A nanobody against a MerR family transcriptional regulator from Lactobacillaceae

The site on this regulator posed a mixed chemical problem: acidic side chains lay beside aromatic and aliphatic ones on a helical surface, next to a strand with exposed backbone. A binder had to accommodate charge while covering nonpolar groups. All structures and binding outcomes here were computed, and none came from an assay.

Target sequence: MLKISEMAKLADTTRRTLIFYDEKDVFKPARKTSTGYRYYTYDQLYDLMFIRGLRSLDIPLDKITVSYTHL

Starting nanobody: QVQLVESGGGLVQAGGSLRLSCAASGFTSSNYVMGWYRQAPGKEREFVAAIRMIRGTTYYADSVKGRFTISRDNAKNTVYLQMNSLKPEDTAVYYCAVIPLEYYNPSSGKHYWGQGTQVTVSS

Predicted structure:
């Protein structure tokens, strides 16, 4: 799993942005510890890259629901 | 290069259903999203739904969640949009898109667009 700082670096974004996405239910970590540490899977990097692509088109993200119905 | 073939648009009464299809070719990414966007006259293009073609993760605009279902056939590089309970506000040109996702590429997420198919919902 990736720590929030590692995910932010790989996605060329910031920890603040990832925290904001979690708080807005746009993009949530795979795991959050009882002390508040956020962990992401490597596969979630692709979801984040897609979501950031939507931002570059000025599409409002607060109107999008992610459904994890794979497998 | 990247080619998208859309079909399934038309005229339907409110409450009706349509099924859109889009087949993609001319790209080699192993991680890509296919999806649907729409644009009504005088409005900005808006996101409708998308699916990660290999993984199957789905994304829906809140305005269509519960009414529209996106699905895929990876063997055909084809995405489908089942649109149920259609409303006049769903009237738009629907555009298919392919979004290749490249690991370690910060410009990843570029959209490749189809020509669009008209969906008209009458009351």
């Amino acid at each position: 799993m990736l720590k929030i700082s590692e995910m932010a670096k790989l996605a060329d974004t910031t920890r603040r942005t990832l925290i904001f996405y979690d708080e807005k239910d746009v993009f949530k970590p795979a795991r959050k510890t009882s002390t508040g540490y956020r962990y992401y899977t490597y596969d979630q990097l692709y979801d984040l890259m897609f979501i950031r692509g939507l931002r570059s088109l000025d599409i409002p993200l607060d109107k999008i629901t992610v459904s994890y119905t794979h497998l | 290069q990247v080619q998208l073939v859309e079909s399934g648009g038309g005229l339907v009464q409110a409450g009706g259903s349509l099924r859109l299809s889009c087949a993609a070719s001319g790209f080699t990414s192993s991680n890509y999203v296919m999806g649907w966007y729409r644009q009504a006259p005088g409005k900005e293009r808006e996101f409708v739904a998308a699916i990660r073609m290999i993984r199957g993760t789905t994304y829906y605009a809140d305005s269509v969640k519960g009414r529209f279902t996106i699905s895929r056939d990876n063997a055909k590089n084809t995405v489908y949009l089942q649109m149920n309970s259609l409303k006049p506000e769903d009237t738009a040109v629907y555009y298919c898109a392919v979004i290749p996702l490249e690991y370690y590429n910060p410009s990843s997420g570029k959209h490749y667009w189809g020509q669009g198919t008209q969906v008209t919902v009458s009351s």

Residues are numbered sequentially along each chain, without an antibody numbering scheme, and belong to the binder unless assigned to the target. Each design was made from and compared with the reference, the best sequence up to that point.

Design 1. In this binder, p.Thr58Phe + p.Tyr103Val left predicted binding essentially unaltered. In CDR2, Phe58 kept the backbone hydrogen bond to target Ser67 and traded threonine's additional bond for contact with target Ser67 and Thr69. In CDR3, Val103 still reached target Tyr46 but lost target Leu45. The starting sequence remained the reference.

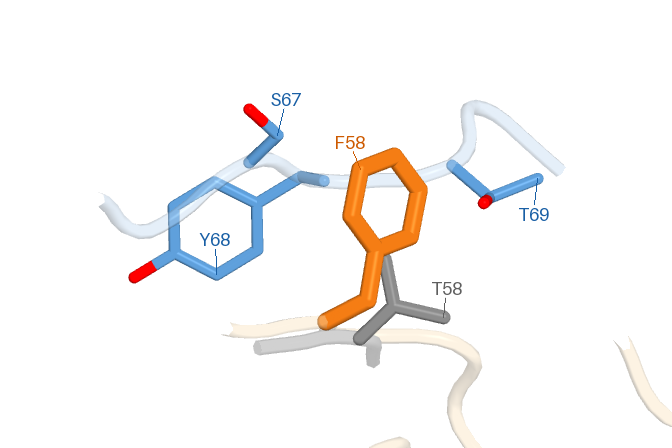
The p.Thr58Phe change beside target Ser67, Tyr68 and Thr69, with the old side chain gray, the new one orange and target residues blue. Dashes in these pictures mark polar contacts in a single prediction; a bond that most other predictions lack is treated as absent in the text.

Design 2. With p.Tyr59Arg + p.Tyr103Asp, the predicted hold on the target loosened, and no reliable pose emerged. Tyr59 of CDR2 had hydrogen-bonded to target Asp47 and rested against target Phe50 and Val66. Both changes put charges where aromatic rings had met largely nonpolar surface, so either could have been responsible.

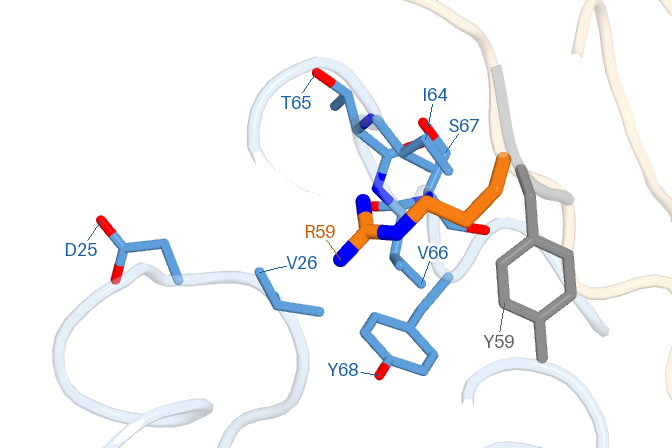
The p.Tyr59Arg change laid onto the earlier pose, near target Val26, Ile64 and Val66.

Design 3. Carrying p.Arg52Gln + p.Gly56Glu, both in CDR2, the modelled complex appeared less stable than the reference, and its geometry was uncertain. Arg52 had formed salt bridges with target Asp43 and Asp47, while Gly56 had only grazed target Thr69. Making the loop more negative plausibly suited this acidic patch poorly.

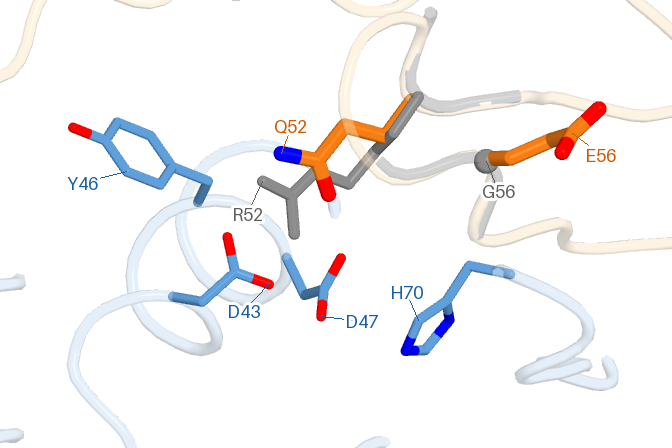
The p.Arg52Gln and p.Gly56Glu changes laid onto the earlier pose, with target Asp43, Tyr46, Asp47 and His70.

Design 4. In this binder, p.Thr58Val + p.Tyr104Met made no clear difference to predicted binding, and the reference stood. Val58 retained the backbone bond to target Ser67, which requires no side-chain hydroxyl. Neither residue at CDR3 position 104 engaged the target steadily. Arg52 and Tyr103 lost contact with target Tyr46 without evident cost.

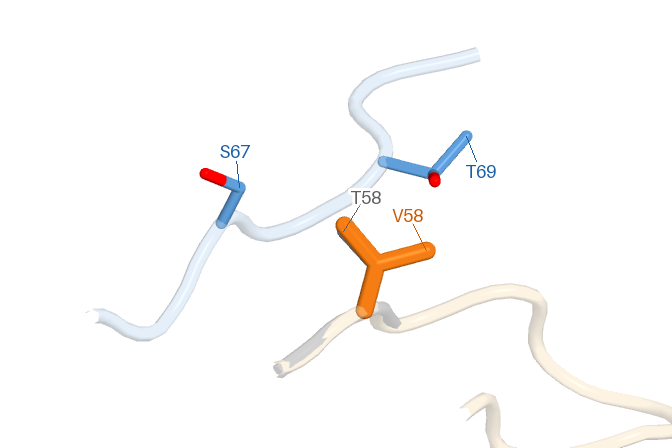
The p.Thr58Val change beside target Ser67 and Thr69.

Design 5. With p.Arg52Val alone, the computed hold loosened, and the binder could not be placed dependably. Valine could replace neither arginine's salt bridges nor its hydrogen bond to the backbone of target Asp43. In this sequence context, the acidic patch may have been left without adequate partners.

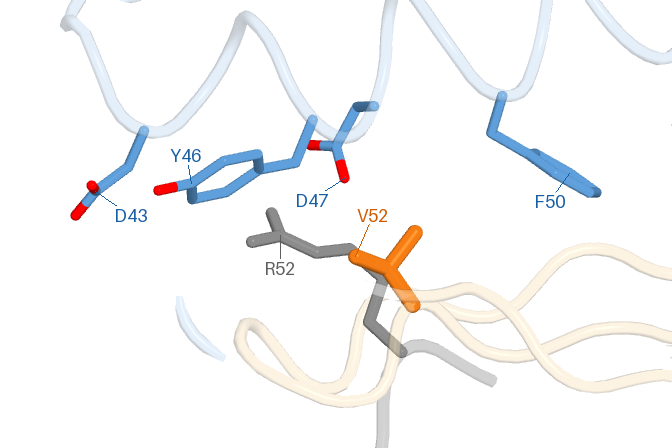
The p.Arg52Val change with target Asp43, Tyr46, Asp47 and Phe50.

Design 6. Carrying p.Arg52Ser + p.Asn105Asp, the predicted complex appeared less stable, with no settled binding mode. Serine lacked the charge and reach that arginine had offered the target's aspartates. Asn105 of CDR3 had merely brushed target Met49, and its replacement's contribution could not be separated.

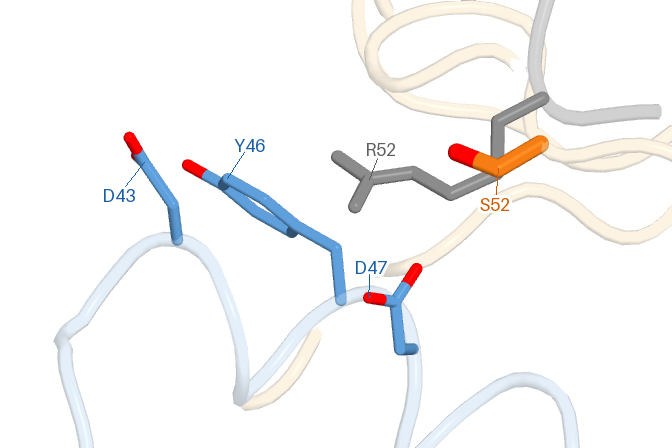
The p.Arg52Ser change with target Asp43, Tyr46 and Asp47.

Design 7. In this binder, p.Arg55Lys + p.Pro106Ile reduced predicted binding and left the pose unresolved. Arg55 of CDR2 had paired with target Asp43, and Pro106 of CDR3 had touched target Asp12. Lysine preserved the charge, so losing arginine's broad hydrogen-bonding group or proline's rigidity may have mattered.

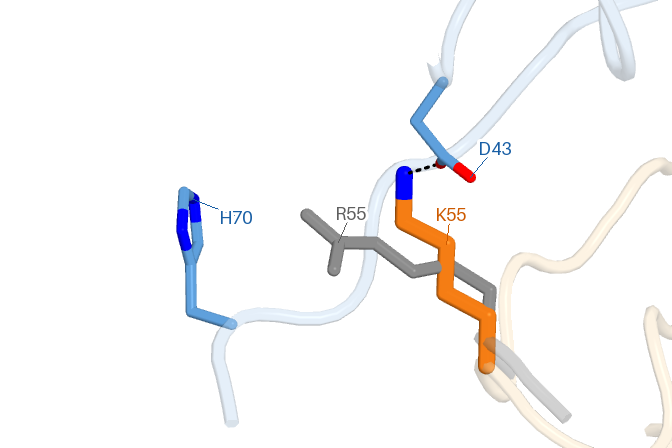
The p.Arg55Lys change near target Asp43 and His70.

Design 8. With p.Tyr59His + p.Pro106Asp, the modelled hold loosened, and no trustworthy arrangement was found. Histidine offered target Phe50 and Val66 a smaller, more polar ring than tyrosine. Asp106 also introduced a negative charge where proline had met target Asp12, a possible repulsion.

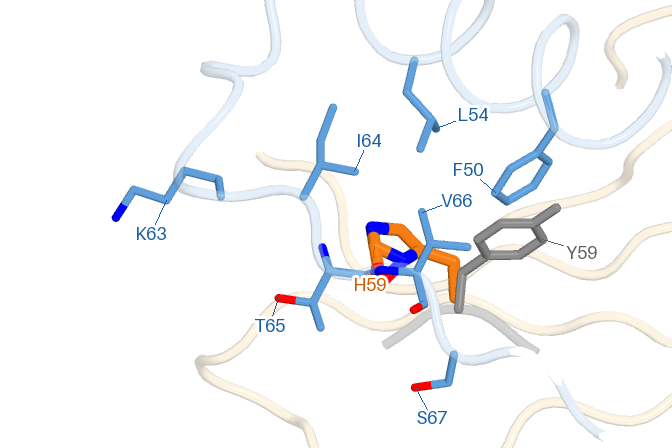
The p.Tyr59His change with target Phe50, Leu54, Ile64 and Val66.

Design 9. Carrying p.Asn31Glu, the computed complex appeared more stable, and this design became the reference. Glu31 of CDR1 lay against target Tyr46, as asparagine had, while neighboring Ser30 gained a hydrogen bond to that tyrosine. The benefit may therefore have come indirectly, through positioning of the loop.

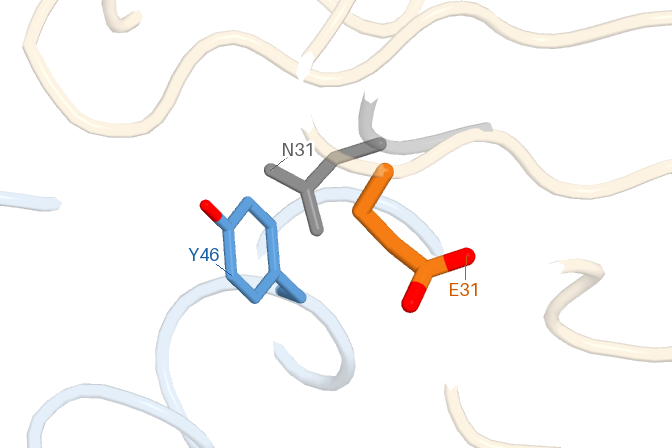
The p.Asn31Glu change beside target Tyr46.

Design 10. In this binder, p.Arg55Glu + p.Tyr59Lys sharply reduced predicted binding, leaving no credible pose. Glu55 replaced the salt-bridge partner of target Asp43 with a like charge. Lys59 removed the ring that had covered target Phe50 and Val66. Repulsion and lost nonpolar contact may both have contributed.

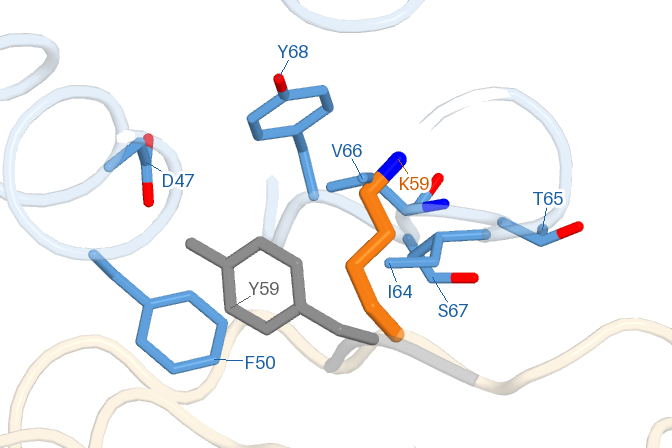
The p.Tyr59Lys change laid onto the earlier pose, near target Asp47, Phe50 and Val66.

Design 11. With p.Thr58Met + p.Tyr59Trp, the predicted hold tightened, and both changes entered the reference. Met58 kept the backbone bond to target Ser67 and added side-chain contact there. Trp59 gave up the hydrogen bond to target Asp47 but lay against target Asp47, Phe50, Ile64 and Val66. The larger ring plausibly filled this mostly hydrophobic recess better, although neither change was tested alone.

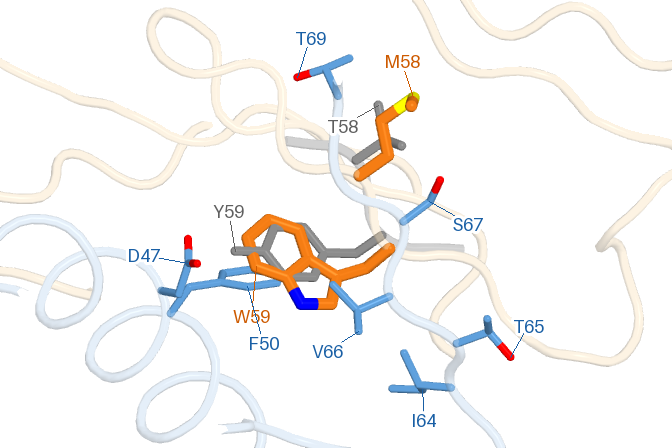
The p.Tyr59Trp and p.Thr58Met changes with target Asp47, Phe50, Ile64, Val66 and Ser67.

Design 12. Carrying p.Glu31Asn + p.Met58Thr, the modelled complex appeared less stable than the reference. These reversions removed the Ser30 hydrogen bond to target Tyr46 and methionine's contact with target Ser67. The result agreed with the earlier benefit of Glu31 but did not establish one for Met58. Both were retained.

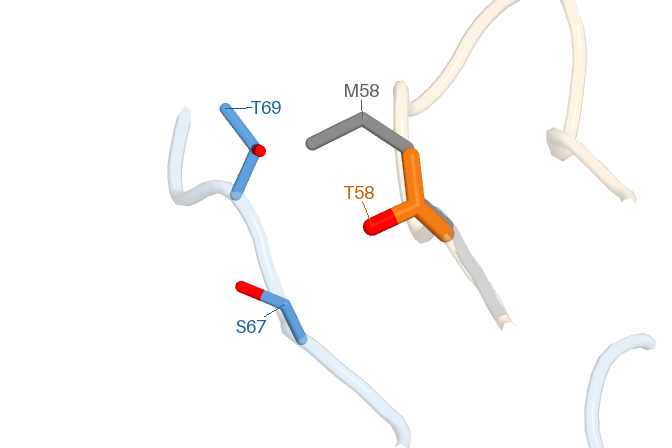
The p.Met58Thr change beside target Ser67 and Thr69.

Design 13. In this binder, p.Ser30Gln did not appreciably alter predicted binding, and Ser30 was kept. Glutamine lost the hydrogen bond to target Tyr46 and only skimmed that residue. The bond thus seemed dispensable, leaving the advantage of Glu31 unexplained by the contacts.

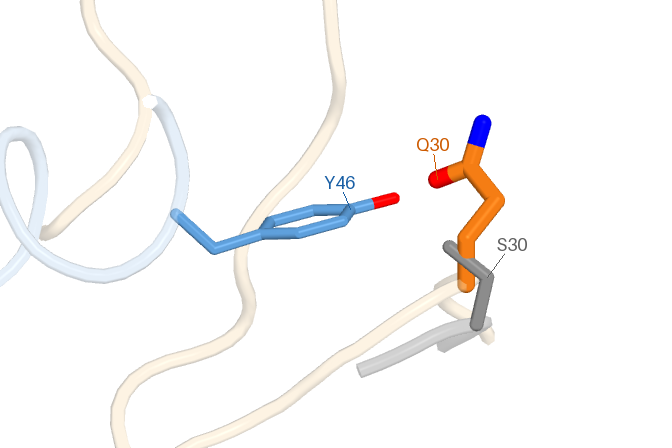
The p.Ser30Gln change beside target Tyr46.

Design 14. With p.Arg52Lys + p.Leu101Phe, the computed hold loosened greatly. Lys52 preserved both salt bridges, to target Asp43 and Asp47, but lost contact with target Tyr46. Phe101 of CDR3 met target Tyr46 and Met49, as leucine had. Glu31 came near the like charge of target Asp43, but these modest differences did not readily explain so large a decline.

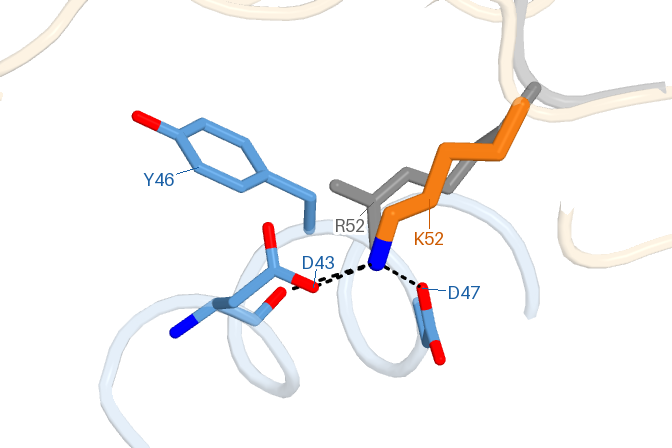
The p.Arg52Lys change with target Asp43, Tyr46 and Asp47.

Design 15. Carrying p.Val33Ala + p.Arg52Val, the predicted complex appeared more stable and became the reference. Ala33 of CDR1 still touched target Phe50, whereas Val52 gave up the salt bridges and scarcely reached target Asp47. Arg55 exchanged its salt bridge with target Asp43 for a bond to that residue's backbone, and paired with target Asp47. Framework Phe47 gained contact with target Phe50 and Leu54. Smaller side chains may have allowed closer seating. Because p.Arg52Val had been unfavorable in design 5, its effect apparently depended on Ala33, the changes adopted in between, or both.

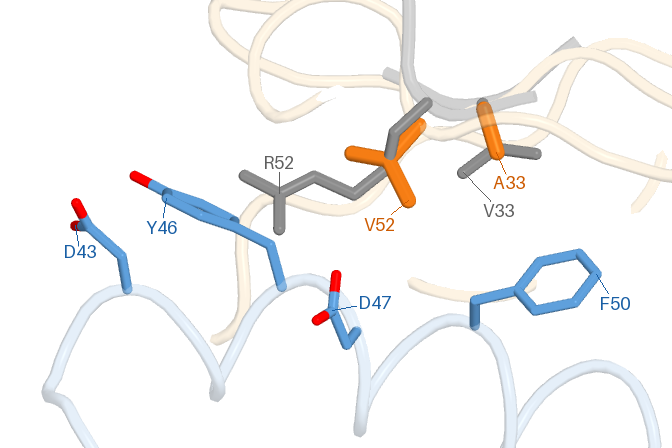
The p.Arg52Val and p.Val33Ala changes with target Asp43, Tyr46, Asp47 and Phe50.

Design 16. In this binder, p.Thr57Tyr + p.Leu101Ile greatly reduced predicted binding, and placement became unreliable. Thr57 of CDR2 had hydrogen-bonded to target Asp47 and touched target Tyr68, while Leu101 had fitted against target Tyr46, Met49 and Phe50. Tyrosine's bulk or isoleucine's different branching could have disturbed these fits.

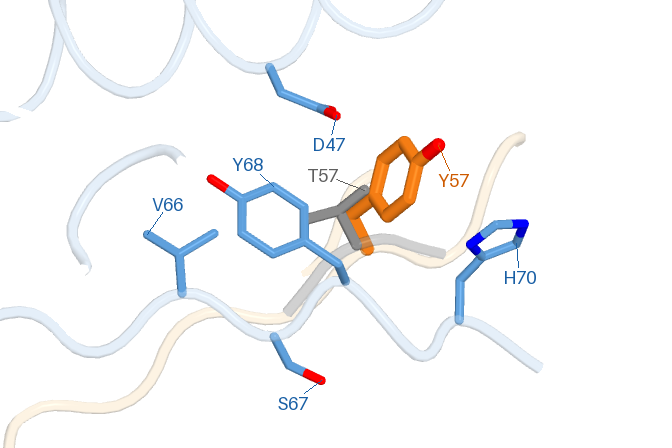
The p.Thr57Tyr change near target Asp47, Val66 and Tyr68.

Design 17. With p.Met58Trp + p.Ser108Ile, the modelled hold loosened markedly, and no convincing pose remained. Met58 had lain along target Ser67 and Thr69, and Ser108 of CDR3 had made only glancing contact with target Met49. Either larger residue might have crowded the interface, although position 58 had earlier accepted phenylalanine.

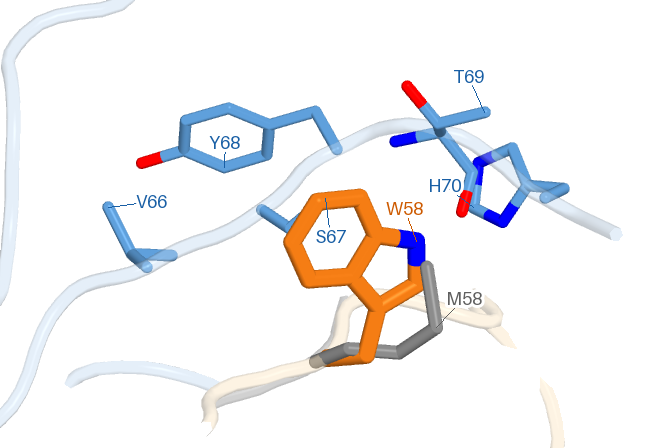
The p.Met58Trp change laid onto the earlier pose, near target Ser67, Tyr68 and Thr69.

Design 15 was the best overall, with a confidently modelled interface and predicted binding far better than that of the start. It carried p.Asn31Glu + p.Val33Ala + p.Arg52Val + p.Thr58Met + p.Tyr59Trp.

Final nanobody: QVQLVESGGGLVQAGGSLRLSCAASGFTSSEYAMGWYRQAPGKEREFVAAIVMIRGTMWYADSVKGRFTISRDNAKNTVYLQMNSLKPEDTAVYYCAVIPLEYYNPSSGKHYWGQGTQVTVSS

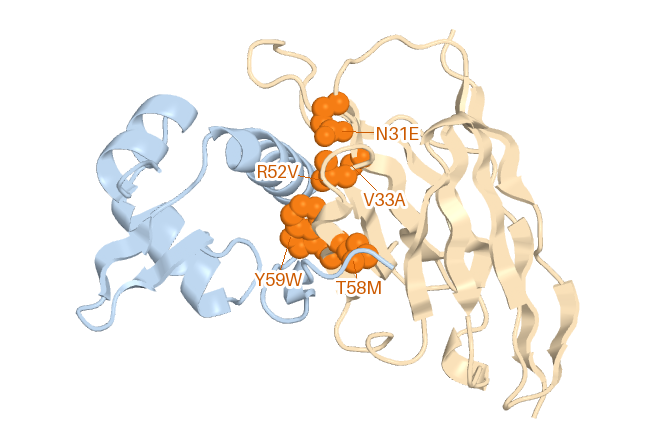
The final complex, with the target pale blue, the binder pale orange and side chains differing from the start as orange spheres.

The predictions favored broad hydrophobic coverage of the target's helical face. This came from a large aromatic at position 59 against target Phe50, Ile51, Ile64 and Val66, leucine at 101 against target Tyr46, Met49 and Phe50, and framework Tyr37, Phe47 and Trp113 over target Leu54, Leu57 and Ile59. Target Tyr46 was also met by Glu31, the only favorable change isolated.

At the acidic patch, the models favored Arg55 and Thr57 as partners for target Asp43 and Asp47, with small nonpolar residues at 33 and 52 in the final context. Positions 58, 60 and 62 bound target Ser67, Thr65 and Lys63 backbone to backbone, and position 58 accepted several uncharged side chains.

The predictions disfavored charged or smaller polar residues at 59, added negative charge in CDR2, replacement of Arg55, Leu101 or Pro106, and very bulky residues at 57 or 58, although all of these were tested only in paired changes. They also argued against removing Arg52 from the starting sequence without accompanying changes nearby.